An antibody against this UBX domain-containing protein had to match a chemically mixed site. Lysines and arginines shared its helices, strands and loops with aspartates, tyrosines and aliphatic side chains, so a binder needed to pair charges, cover nonpolar surface and satisfy exposed backbone all at once. All structures and binding effects described here came from a computational model's assessment of the interface, and none were measured.

Target sequence: MAGQRRTFTAVVVRPDGPAEVQFSKDSDREAHVRHVMEYLAPADECQAIVLKAPGHRLTAYLPSYDSGDLKRFAPNRLMTQMYGRPVLGNAVIFDEKPEDATDVDDGEQDYHKDFTLADLSNVLDAAARR

Starting antibody Fv: VH: EVQLQESGPGLVKPSETLSLTCTVSGDSIDNYNLNWIRQPPGRALEWMGYINLEGTTRYSLSLRSRITISRDTSKNQYSLRLSSVTAADTAMYYCALGKVNNYAMRYWGQGTTVTVSS VL: DIVLTQSPSSLSASVGDRVTITCRASESLDHNEFDFLHWFQQKPGKAPKLLIYLASKLKSGVPSRFSGSGSGTDFTLTISSLQPEDFATYYCQQTKDFPFTFGQGTKLEIK

This is the structural model for those sequences.
């Protein structure tokens, strides 16, 4: 029945739409990055960007565009709209806890808030109203 | 390994159209934003405009009424047309490839001088 | 248009000197915690060469004596130990907003 929930929710945004995904709170940095990279296939490397969203500290991971044939990545219209600059391929969006609440100096992923499709919808609605 | 070469007439008469082609080897132009930059003698660099991966163009405001940038993926080339030229358009012209999301211009051609003279 | 003002317009320095060149933008170049400012070196008769992108990132193959710093509107290019091959004109460029713009340049002469 109910066990200790040691996951948090993030959103993967693919060119065909967003979906909720689960990440482990117990992963070290290397395991966390490997998990992120599974969603960014066929990327070999990733980069991070920040998305402006009042009330949220959003970090998104996307493919690195420094090498390889970029035709392997489809344009991501939603991410491009959110970021304001071109995004190709998949992206994974994380919401971080406020810094004063997550002043922890370790590799655990306990500092993330859940970020859901409902949260994404609210962020997009707020941006549309300006 | 990525190389760019500008080509076109070095002398253009006033009121005519300046036309340049950038030929790229070593990588596909589909991986970059495709820029044109010019530099009048002894002066600073001026970004003229680009064409992006999707074929969308953006031009500097001062040139917008006179400039066209286009590309030909099958030849791995892109080009510049600047109409109604005057002596003020005399410059060194460069093509340059910019990264997708930060637009940093990583690769440049050698440049070609265009003189506008009667 | 975003105006970039470089300082000084020219300077002379000796081999081994530490050199700093500044670039000030008329508005912030920050976009979501990255600064869209780049540094180029141009030698006479040659195309510009990218040295630093996103304010502080060293392009592959560029000597480590070059570094970039700053944020928002104020940026600095530093050469930690000047070499004879470093005489050139240096330009900053912003790609935060269209149209992209360059600074007026800083000419570095080697004594």
């Amino acid at each position: 029945m109910a066990g200790q929930r040691r996951t948090f929710t993030a959103v993967v945004v693919r060119p065909d739409g967003p979906a909720e995904v689960q990440f482990s709170k117990d992963s070290d940095r290397e395991a966390h990055v490997r998990h992120v990279m599974e969603y960014l296939a066929p990327a070999d490397e990733c980069q991070a960007i920040v998305l402006k969203a009042p009330g949220h500290r959003l970090t998104a991971y996307l493919p690195s565009y420094d090498s390889g044939d970029l035709k392997r990545f489809a344009p991501n219209r939603l991410m491009t709209q959110m970021y304001g600059r071109p995004v190709l391929g998949n992206a994974v969006i994380f919401d971080e806890k406020p810094e004063d609440a997550t002043d922890v100096d370790d590799g655990e992923q306990d500092y993330h808030k859940d970020f859901t499709l409902a949260d994404l919808s609210n962020v997009l609605d707020a941006a549309a109203r300006r | 390994e990525v190389q760019l070469q500008e080509s076109g007439p070095g002398l253009v008469k006033p009121s005519e159209t300046l036309s340049l082609t950038c030929t790229v080897s070593g990588d596909s132009i589909d991986n970059y934003n495709l820029n044109w930059i010019r530099q009048p003698p002894g002066r600073a660099l001026e970004w003229m405009g680009y064409i992006n991966l999707e074929g969308t163009t953006r031009y500097s405001l001062s040139l917008r009424s006179r400039i066209t940038i286009s590309r030909d993926t099958s030849k791995n080339q892109y080009s510049l047309r600047l109409s109604s030229v005057t002596a003020a358009d005399t410059a060194m012209y460069y093509c340059a490839l910019g990264k997708v999301n930060n637009y940093a211009m990583r690769y440049w051609g050698q440049g070609t001088t265009v003189t506008v003279s009667s | 248009d975003i105006v970039l003002t470089q300082s000084p317009s020219s300077l002379s320095a000796s081999v081994g000197d530490r050199v700093t060149i500044t670039c000030r933008a008329s508005e912030s170049l920050d976009h979501n915690e990255f600064d869209f400012l780049h540094w180029f070196q141009q030698k006479p008769g040659k195309a510009p060469k990218l040295l630093i992108y996103l304010a502080s990132k060293l392009k592959s193959g560029v000597p480590s004596r070059f570094s970039g710093s700053g944020s928002g509107t104020d940026f600095t290019l530093t050469i930690s130990s000047l070499q004879p091959e470093d005489f050139a004109t240096y330009y900053c460029q912003q790609t935060k907003d269209f149209p992209f713009t360059f600074g007026q340049g800083t000419k570095l002469e080697i004594k």

Numbering runs sequentially along each chain. Antibody residues are marked heavy or light, and the current lead means the best design up to that point.

## Trial 1: heavy 52, 58 and 101

The starting design received heavy N52D and R58N in CDR-H2 and heavy N101E in CDR-H3. Neither CDR-H2 residue had kept up a contact with the target, whereas heavy N101 lay against target Y65, hydrogen-bonded to target Q47 and used its backbone to bond with target R85.

The variant ranked better and became the current lead. Heavy D52 and N58 stayed off the target, while heavy E101 kept the Y65 contact, lost the hydrogen bonds and sat near the similarly charged target D66. These contacts did not explain the gain, though a more negative binder may have suited the site's basic residues.

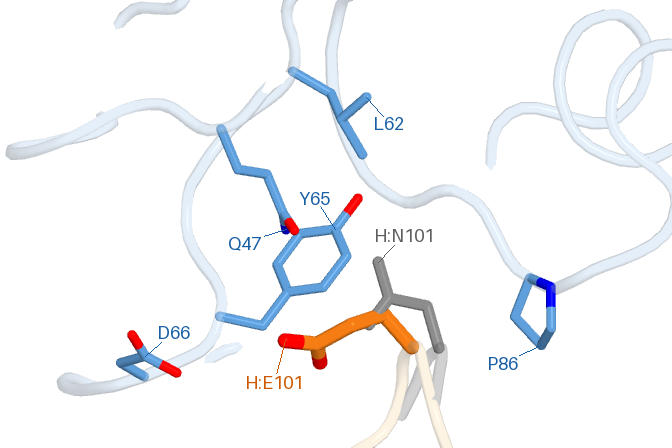
Heavy N101E is shown near target Q47, Y65 and D66, with the old side chain gray, the new one orange and target residues blue. Each close-up shows one of several predicted models, with close polar atoms joined by dashes; the description keeps to bonds found in a majority of the models.

## Trial 2: heavy 100 and 106, light 31

Heavy V100A and R106D in CDR-H3 were combined with light H31Q in CDR-L1. Heavy V100 had rested on target L70, and heavy R106 had grazed target D66. Light H31 had lain against target Y83 and R85, bonding to the Y83 backbone.

Predicted binding was greatly reduced, and the model could not place the antibody reliably. Lost nonpolar bulk, a new acid near target D66 or removal of the histidine ring could each have contributed.

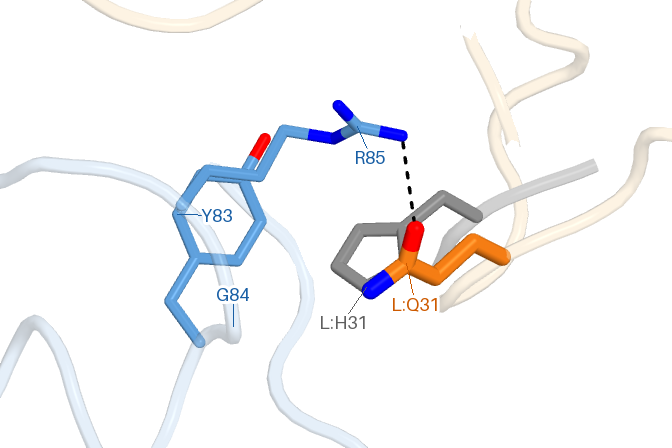
Light H31Q is drawn with target Y83, G84 and R85.

## Trial 3: light 32

Light N32Q lengthened a CDR-L1 side chain that had nestled among target V50, K52 and Y83 and hydrogen-bonded to the V50 backbone.

This single mutation scored far below the current lead. The glutamine bonded to the backbone of target K52 instead and touched L51 in place of V50, while light H31 stopped resting against target Y83. The extra methylene probably pushed the amide past its partner and disturbed the neighbouring fit.

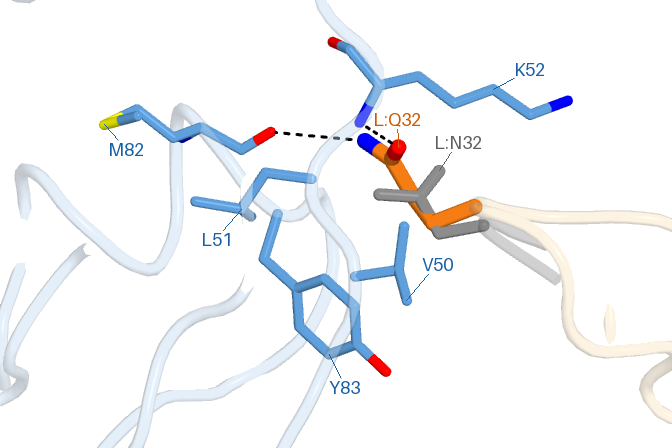
Light N32Q appears beside target V50, L51, K52 and Y83.

## Trial 4: heavy 33 and 103, light 34

The next mutations were heavy N33D in CDR-H1, heavy Y103E in CDR-H3 and light F34K in CDR-L1. Heavy N33 had no lasting target contact, heavy Y103 had leaned on target R85 and P86, and light F34 had covered target I49.

By the model, the variant was much more likely to bind, and it took over as the current lead. Neither new acid held a target contact, and light K34 only brushed target Q47, I49 and Y83. Elsewhere, heavy E101 left the vicinity of target D66, settled against Y83, hydrogen-bonded to it and regained the backbone bond to R85. Heavy K99 lost a salt bridge to target D66, and heavy N31 eased off target L70. The benefit may have come from a reseated CDR-H3, but no one mutation could be credited.

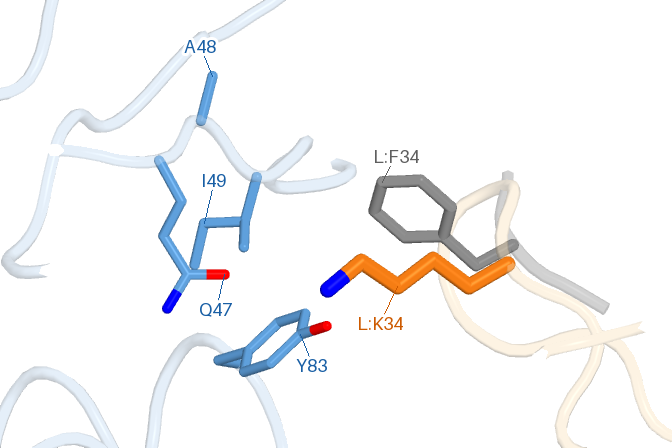
Light F34K is shown with target Q47, I49 and Y83.

## Trial 5: heavy 31 and 102, light 95

This trial introduced heavy N31L, heavy N102G and light T95I. Heavy N31 had bonded to the backbone of target L70, and heavy N102 had skimmed target R85. In CDR-L3, the backbone of light T95 had bonded to that same arginine.

The design ranked far worse, with no dependable binding geometry. Leucine could not supply a side-chain hydrogen bond, glycine may have loosened CDR-H3, and isoleucine may have crowded the space around target R85.

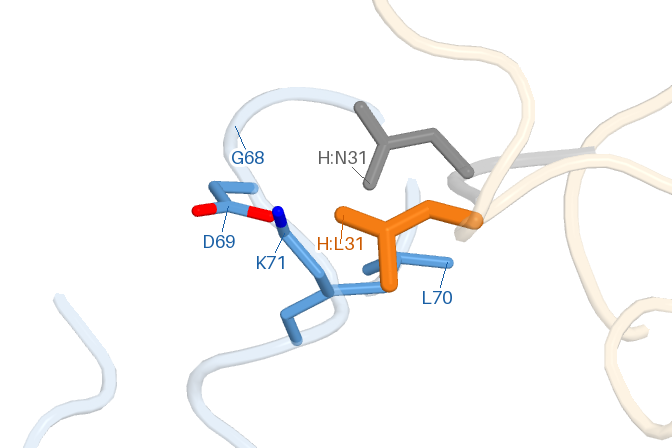
Heavy N31L, overlaid on the earlier design's pose, is drawn with target G68, D69, L70 and K71.

## Trial 6: heavy 30 and 53, light 34

Heavy D30Q, heavy L53V and light K34E were made together. Heavy D30 in CDR-H1 had formed a salt bridge with the helical target residue K71. Heavy L53 had been marginally in touch with target L70, as had light K34 with target Q47, I49 and Y83.

Predicted binding fell sharply, and the model did not settle on a complex. Neutralising the partner of target K71 was a plausible cause, although the other mutations could not be excluded.

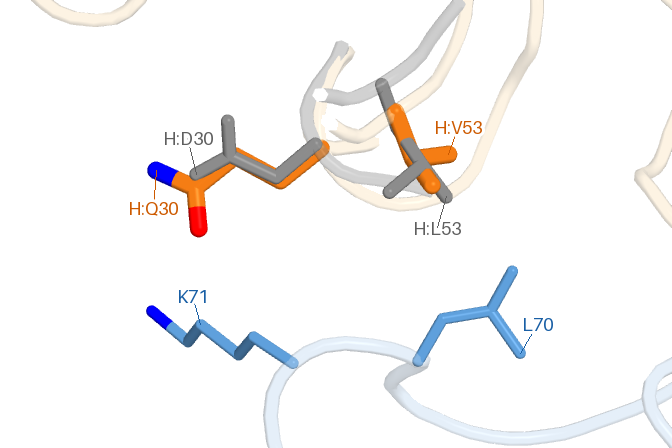
Heavy D30Q and L53V appear with target L70 and K71.

## Trial 7: heavy 99, light 34 and 96

Three lysines were replaced through heavy K99N, light K34Y and light K96Q. Heavy K99 had bonded to the backbone of target Y65, light K34 had skirted target Q47, I49 and Y83, and the backbone of light K96 had bonded to target R85.

The variant scored far below the current lead, and its placement was uncertain. The contacts singled out no cause. Returning an aromatic ring to light 34 might have undone part of the rearrangement in trial 4.

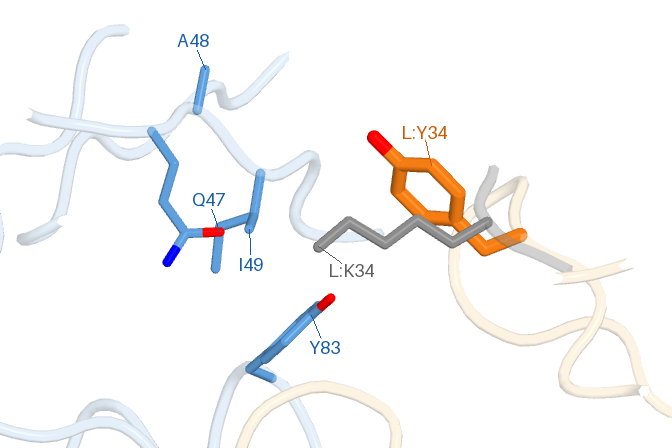
Light K34Y is drawn beside target Q47, I49 and Y83.

## Trial 8: light 36

Light F36Y added a hydroxyl to a CDR-L1 ring that had lain against target R85.

Predicted binding was essentially unchanged, so phenylalanine was retained. The tyrosine preserved the ring contact and hydrogen-bonded to target Y83 and R85, while heavy E101 gained a salt bridge to R85. The new polar contacts may only have repaid the cost of stripping water from these groups.

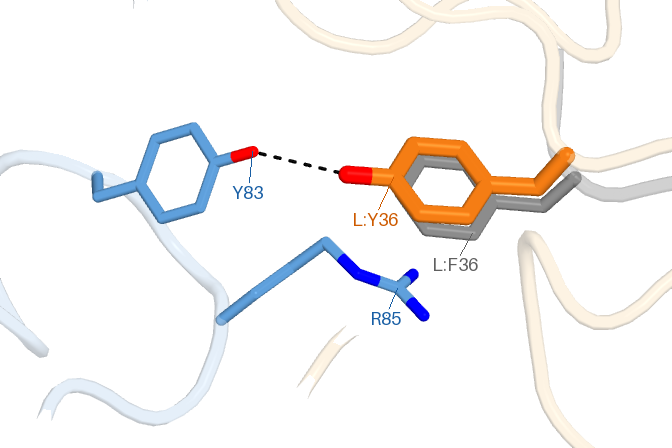
Light F36Y is shown with target Y83 and R85.

## Trial 9: heavy 99

Heavy K99E reversed the charge of the CDR-H3 residue that had been bonding to the backbone of target Y65.

The variant ranked better and became the current lead. Heavy E99 lay along target Y65 and D66, even though this brought two acids close together. Heavy E101 formed a salt bridge with target R85, and heavy N31 rested on target L70 again. The advantage was probably indirect, arising from loop position or overall charge. The salt bridge alone was an incomplete explanation, since it had also appeared in trial 8 without a gain.

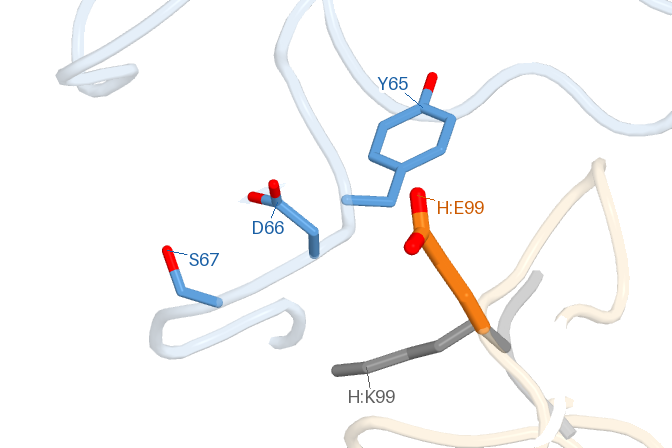
Heavy K99E appears next to target Y65, D66 and S67.

## Trial 10: heavy 53, light 32 and 95

Heavy L53V accompanied light N32D and T95V. Heavy L53 had lightly touched target L70 and L88, light N32 had bonded to the target V50 backbone, and light T95 had offered its own backbone to target R85.

The model judged this design far less likely to bind and gave it no trustworthy orientation. Aspartate has the size of asparagine but lacks its hydrogen-bond donor, so it may have left the target backbone unsatisfied. The effects of the valines could not be separated from this.

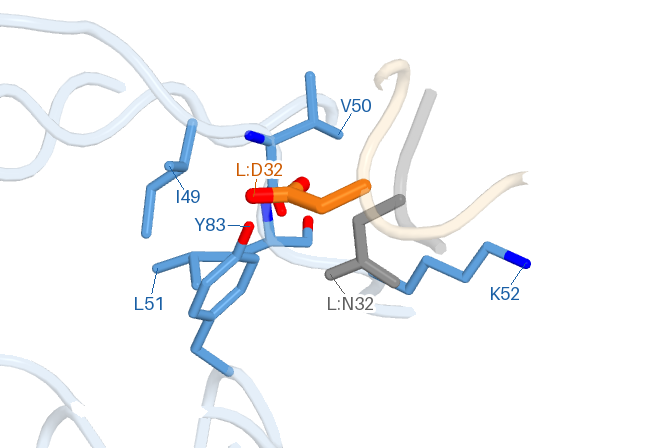
Light N32D, superimposed on the earlier design's pose, is shown with target V50, K52 and Y83.

## Trial 11: heavy 31, light 31 and 33

Heavy N31L was tried again, now with light H31F and E33D. Heavy N31 had bonded to the backbone of target G68 and L70. Light H31 had lain along target Y83, G84 and R85 and bonded to the Y83 backbone, while light E33 had touched target V50 and paired with R57.

Predicted binding was greatly reduced, leaving the interface unresolved. Leucine and phenylalanine both removed polar groups that had engaged the target backbone, and the shorter aspartate may have fallen short of target R57.

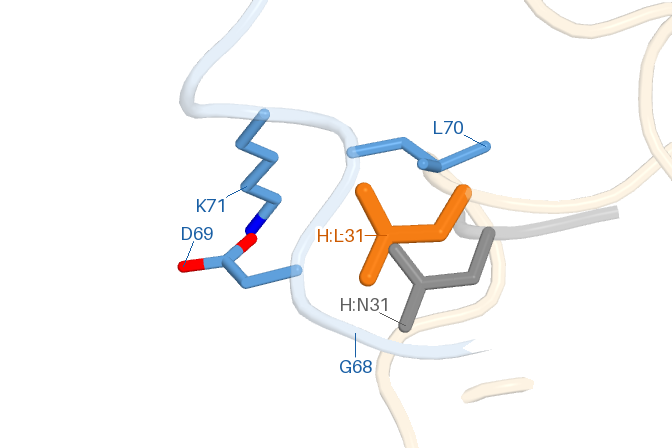
Heavy N31L is laid onto the earlier design's pose beside target G68, D69, L70 and K71.

## Trial 12: heavy 30

Heavy D30P replaced the aspartate that had rested against target K71 and balanced its charge.

On its own, this mutation scored far below the current lead, and no reliable complex emerged. Together with trial 6, it suggested that the salt bridge mattered, though proline could also have distorted CDR-H1.

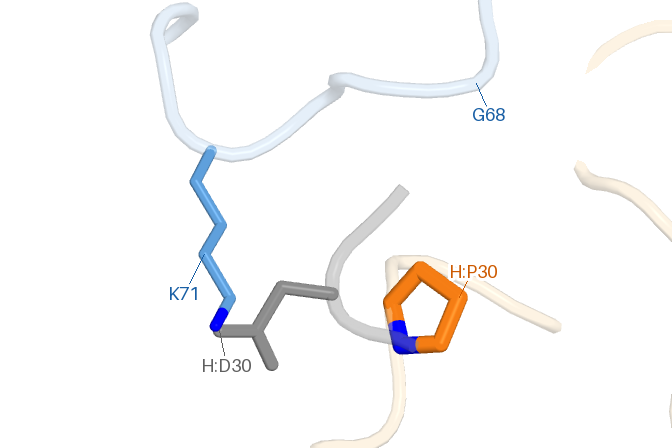
Heavy D30P is drawn with target G68 and K71.

## Trial 13: heavy 99 and 103, light 95

The mutations here were heavy E99R, heavy E103L and light T95S. Heavy E99 had lain against target Y65 and D66, heavy E103 had grazed target R85, and the light T95 backbone had bonded to that arginine.

The variant ranked worse. Heavy R99 bonded to the backbone of target Y65, S67 and G68 and reached L70, while heavy L103 and light S95 kept their predecessors' contacts. Despite some gains elsewhere, heavy D30 lost its salt bridge to target K71, and heavy N31 and V100 no longer rested on target L70. The long arginine may have displaced more useful contacts than it created, although it was not tested alone.

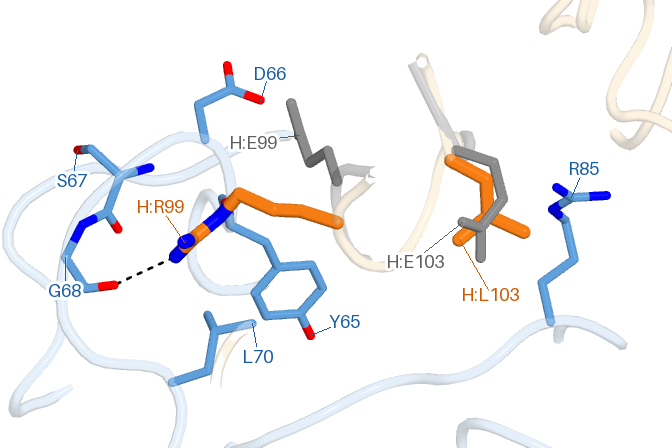
Heavy E99R and E103L are shown with target Y65, D66, S67, G68, L70 and R85.

## Trial 14: light 31

Light H31R exchanged the ring that had fitted along target Y83, G84 and R85 and bonded to the Y83 backbone.

By the model, binding became far less likely, and the antibody's position was ill defined. A long cation beside target R85 was probably a poor match. Glutamine and phenylalanine had also fared badly here, albeit alongside other mutations, consistent with a need for a compact ring that can hydrogen-bond.

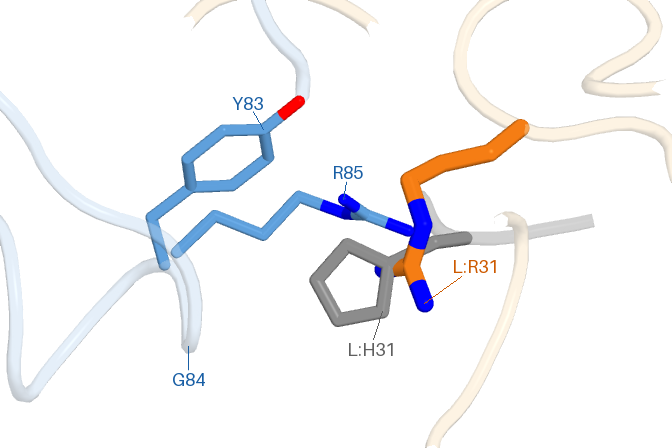
Light H31R appears with target Y83, G84 and R85.

## Trial 15: heavy 54, light 32 and 33

Heavy E54D in CDR-H2 was joined by light N32D and E33Y. Heavy E54 and light E33 had formed salt bridges with target R77 and R57, respectively. Light N32 had bonded to the backbone of target V50, which light E33 also touched.

The design ranked far worse and yielded no convincing docked structure. Shortening one acid, removing another and losing the amide donor could all have weakened the predicted interface.

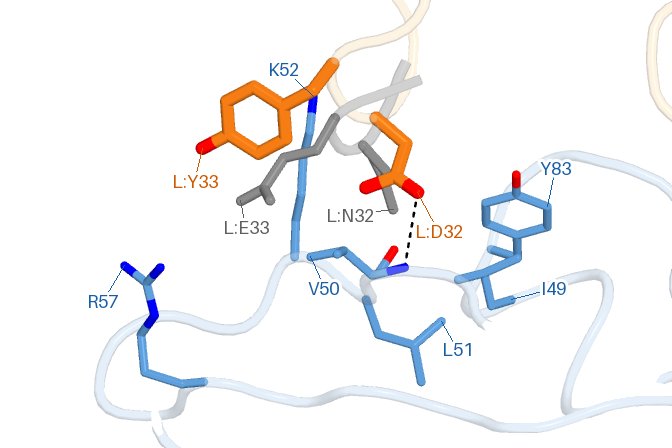
Light N32D and E33Y are drawn with target V50, K52, R57 and Y83.

## The best design and what the target favored

The lead from trial 9 was the best overall, ranking far better than the start with a confidently predicted interface. It carried heavy N33D, N52D, R58N, K99E, N101E and Y103E, plus light F34K.

Final antibody Fv: VH: EVQLQESGPGLVKPSETLSLTCTVSGDSIDNYDLNWIRQPPGRALEWMGYIDLEGTTNYSLSLRSRITISRDTSKNQYSLRLSSVTAADTAMYYCALGEVENEAMRYWGQGTTVTVSS VL: DIVLTQSPSSLSASVGDRVTITCRASESLDHNEKDFLHWFQQKPGKAPKLLIYLASKLKSGVPSRFSGSGSGTDFTLTISSLQPEDFATYYCQQTKDFPFTFGQGTKLEIK

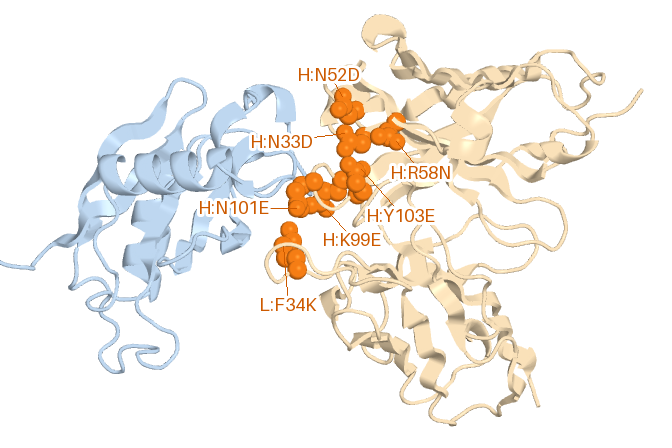
The whole final complex is shown with the target pale blue, the binder pale orange and side chains that differ from the start as orange spheres.

The predictions favored a binder that surrounded target Y83 and R85. Heavy E101 engaged both, light H31 supplied a polar ring, light 36 accepted phenylalanine or tyrosine, and the backbone of light 95 and 96 bonded to R85. Acids at heavy D30, heavy E54 and light E33 met target K71, R77 and R57. Short amides at light N32 and heavy N31 engaged the target backbone, while heavy V100 gave nonpolar cover to target Y65, L70 and L88. At heavy 99, glutamate was preferred to lysine despite the nearby target D66.

The clearest changes to avoid, each tested alone, were glutamine at light 32, arginine at light 31 and proline at heavy 30. Combined mutations argued more tentatively against shortening or removing the salt-bridging acids, or replacing backbone-binding polar residues with hydrophobic ones. Overall, the model favored a more acidic heavy chain with these close-fitting contacts preserved, and extra hydrogen bonds alone did not ensure better predicted binding.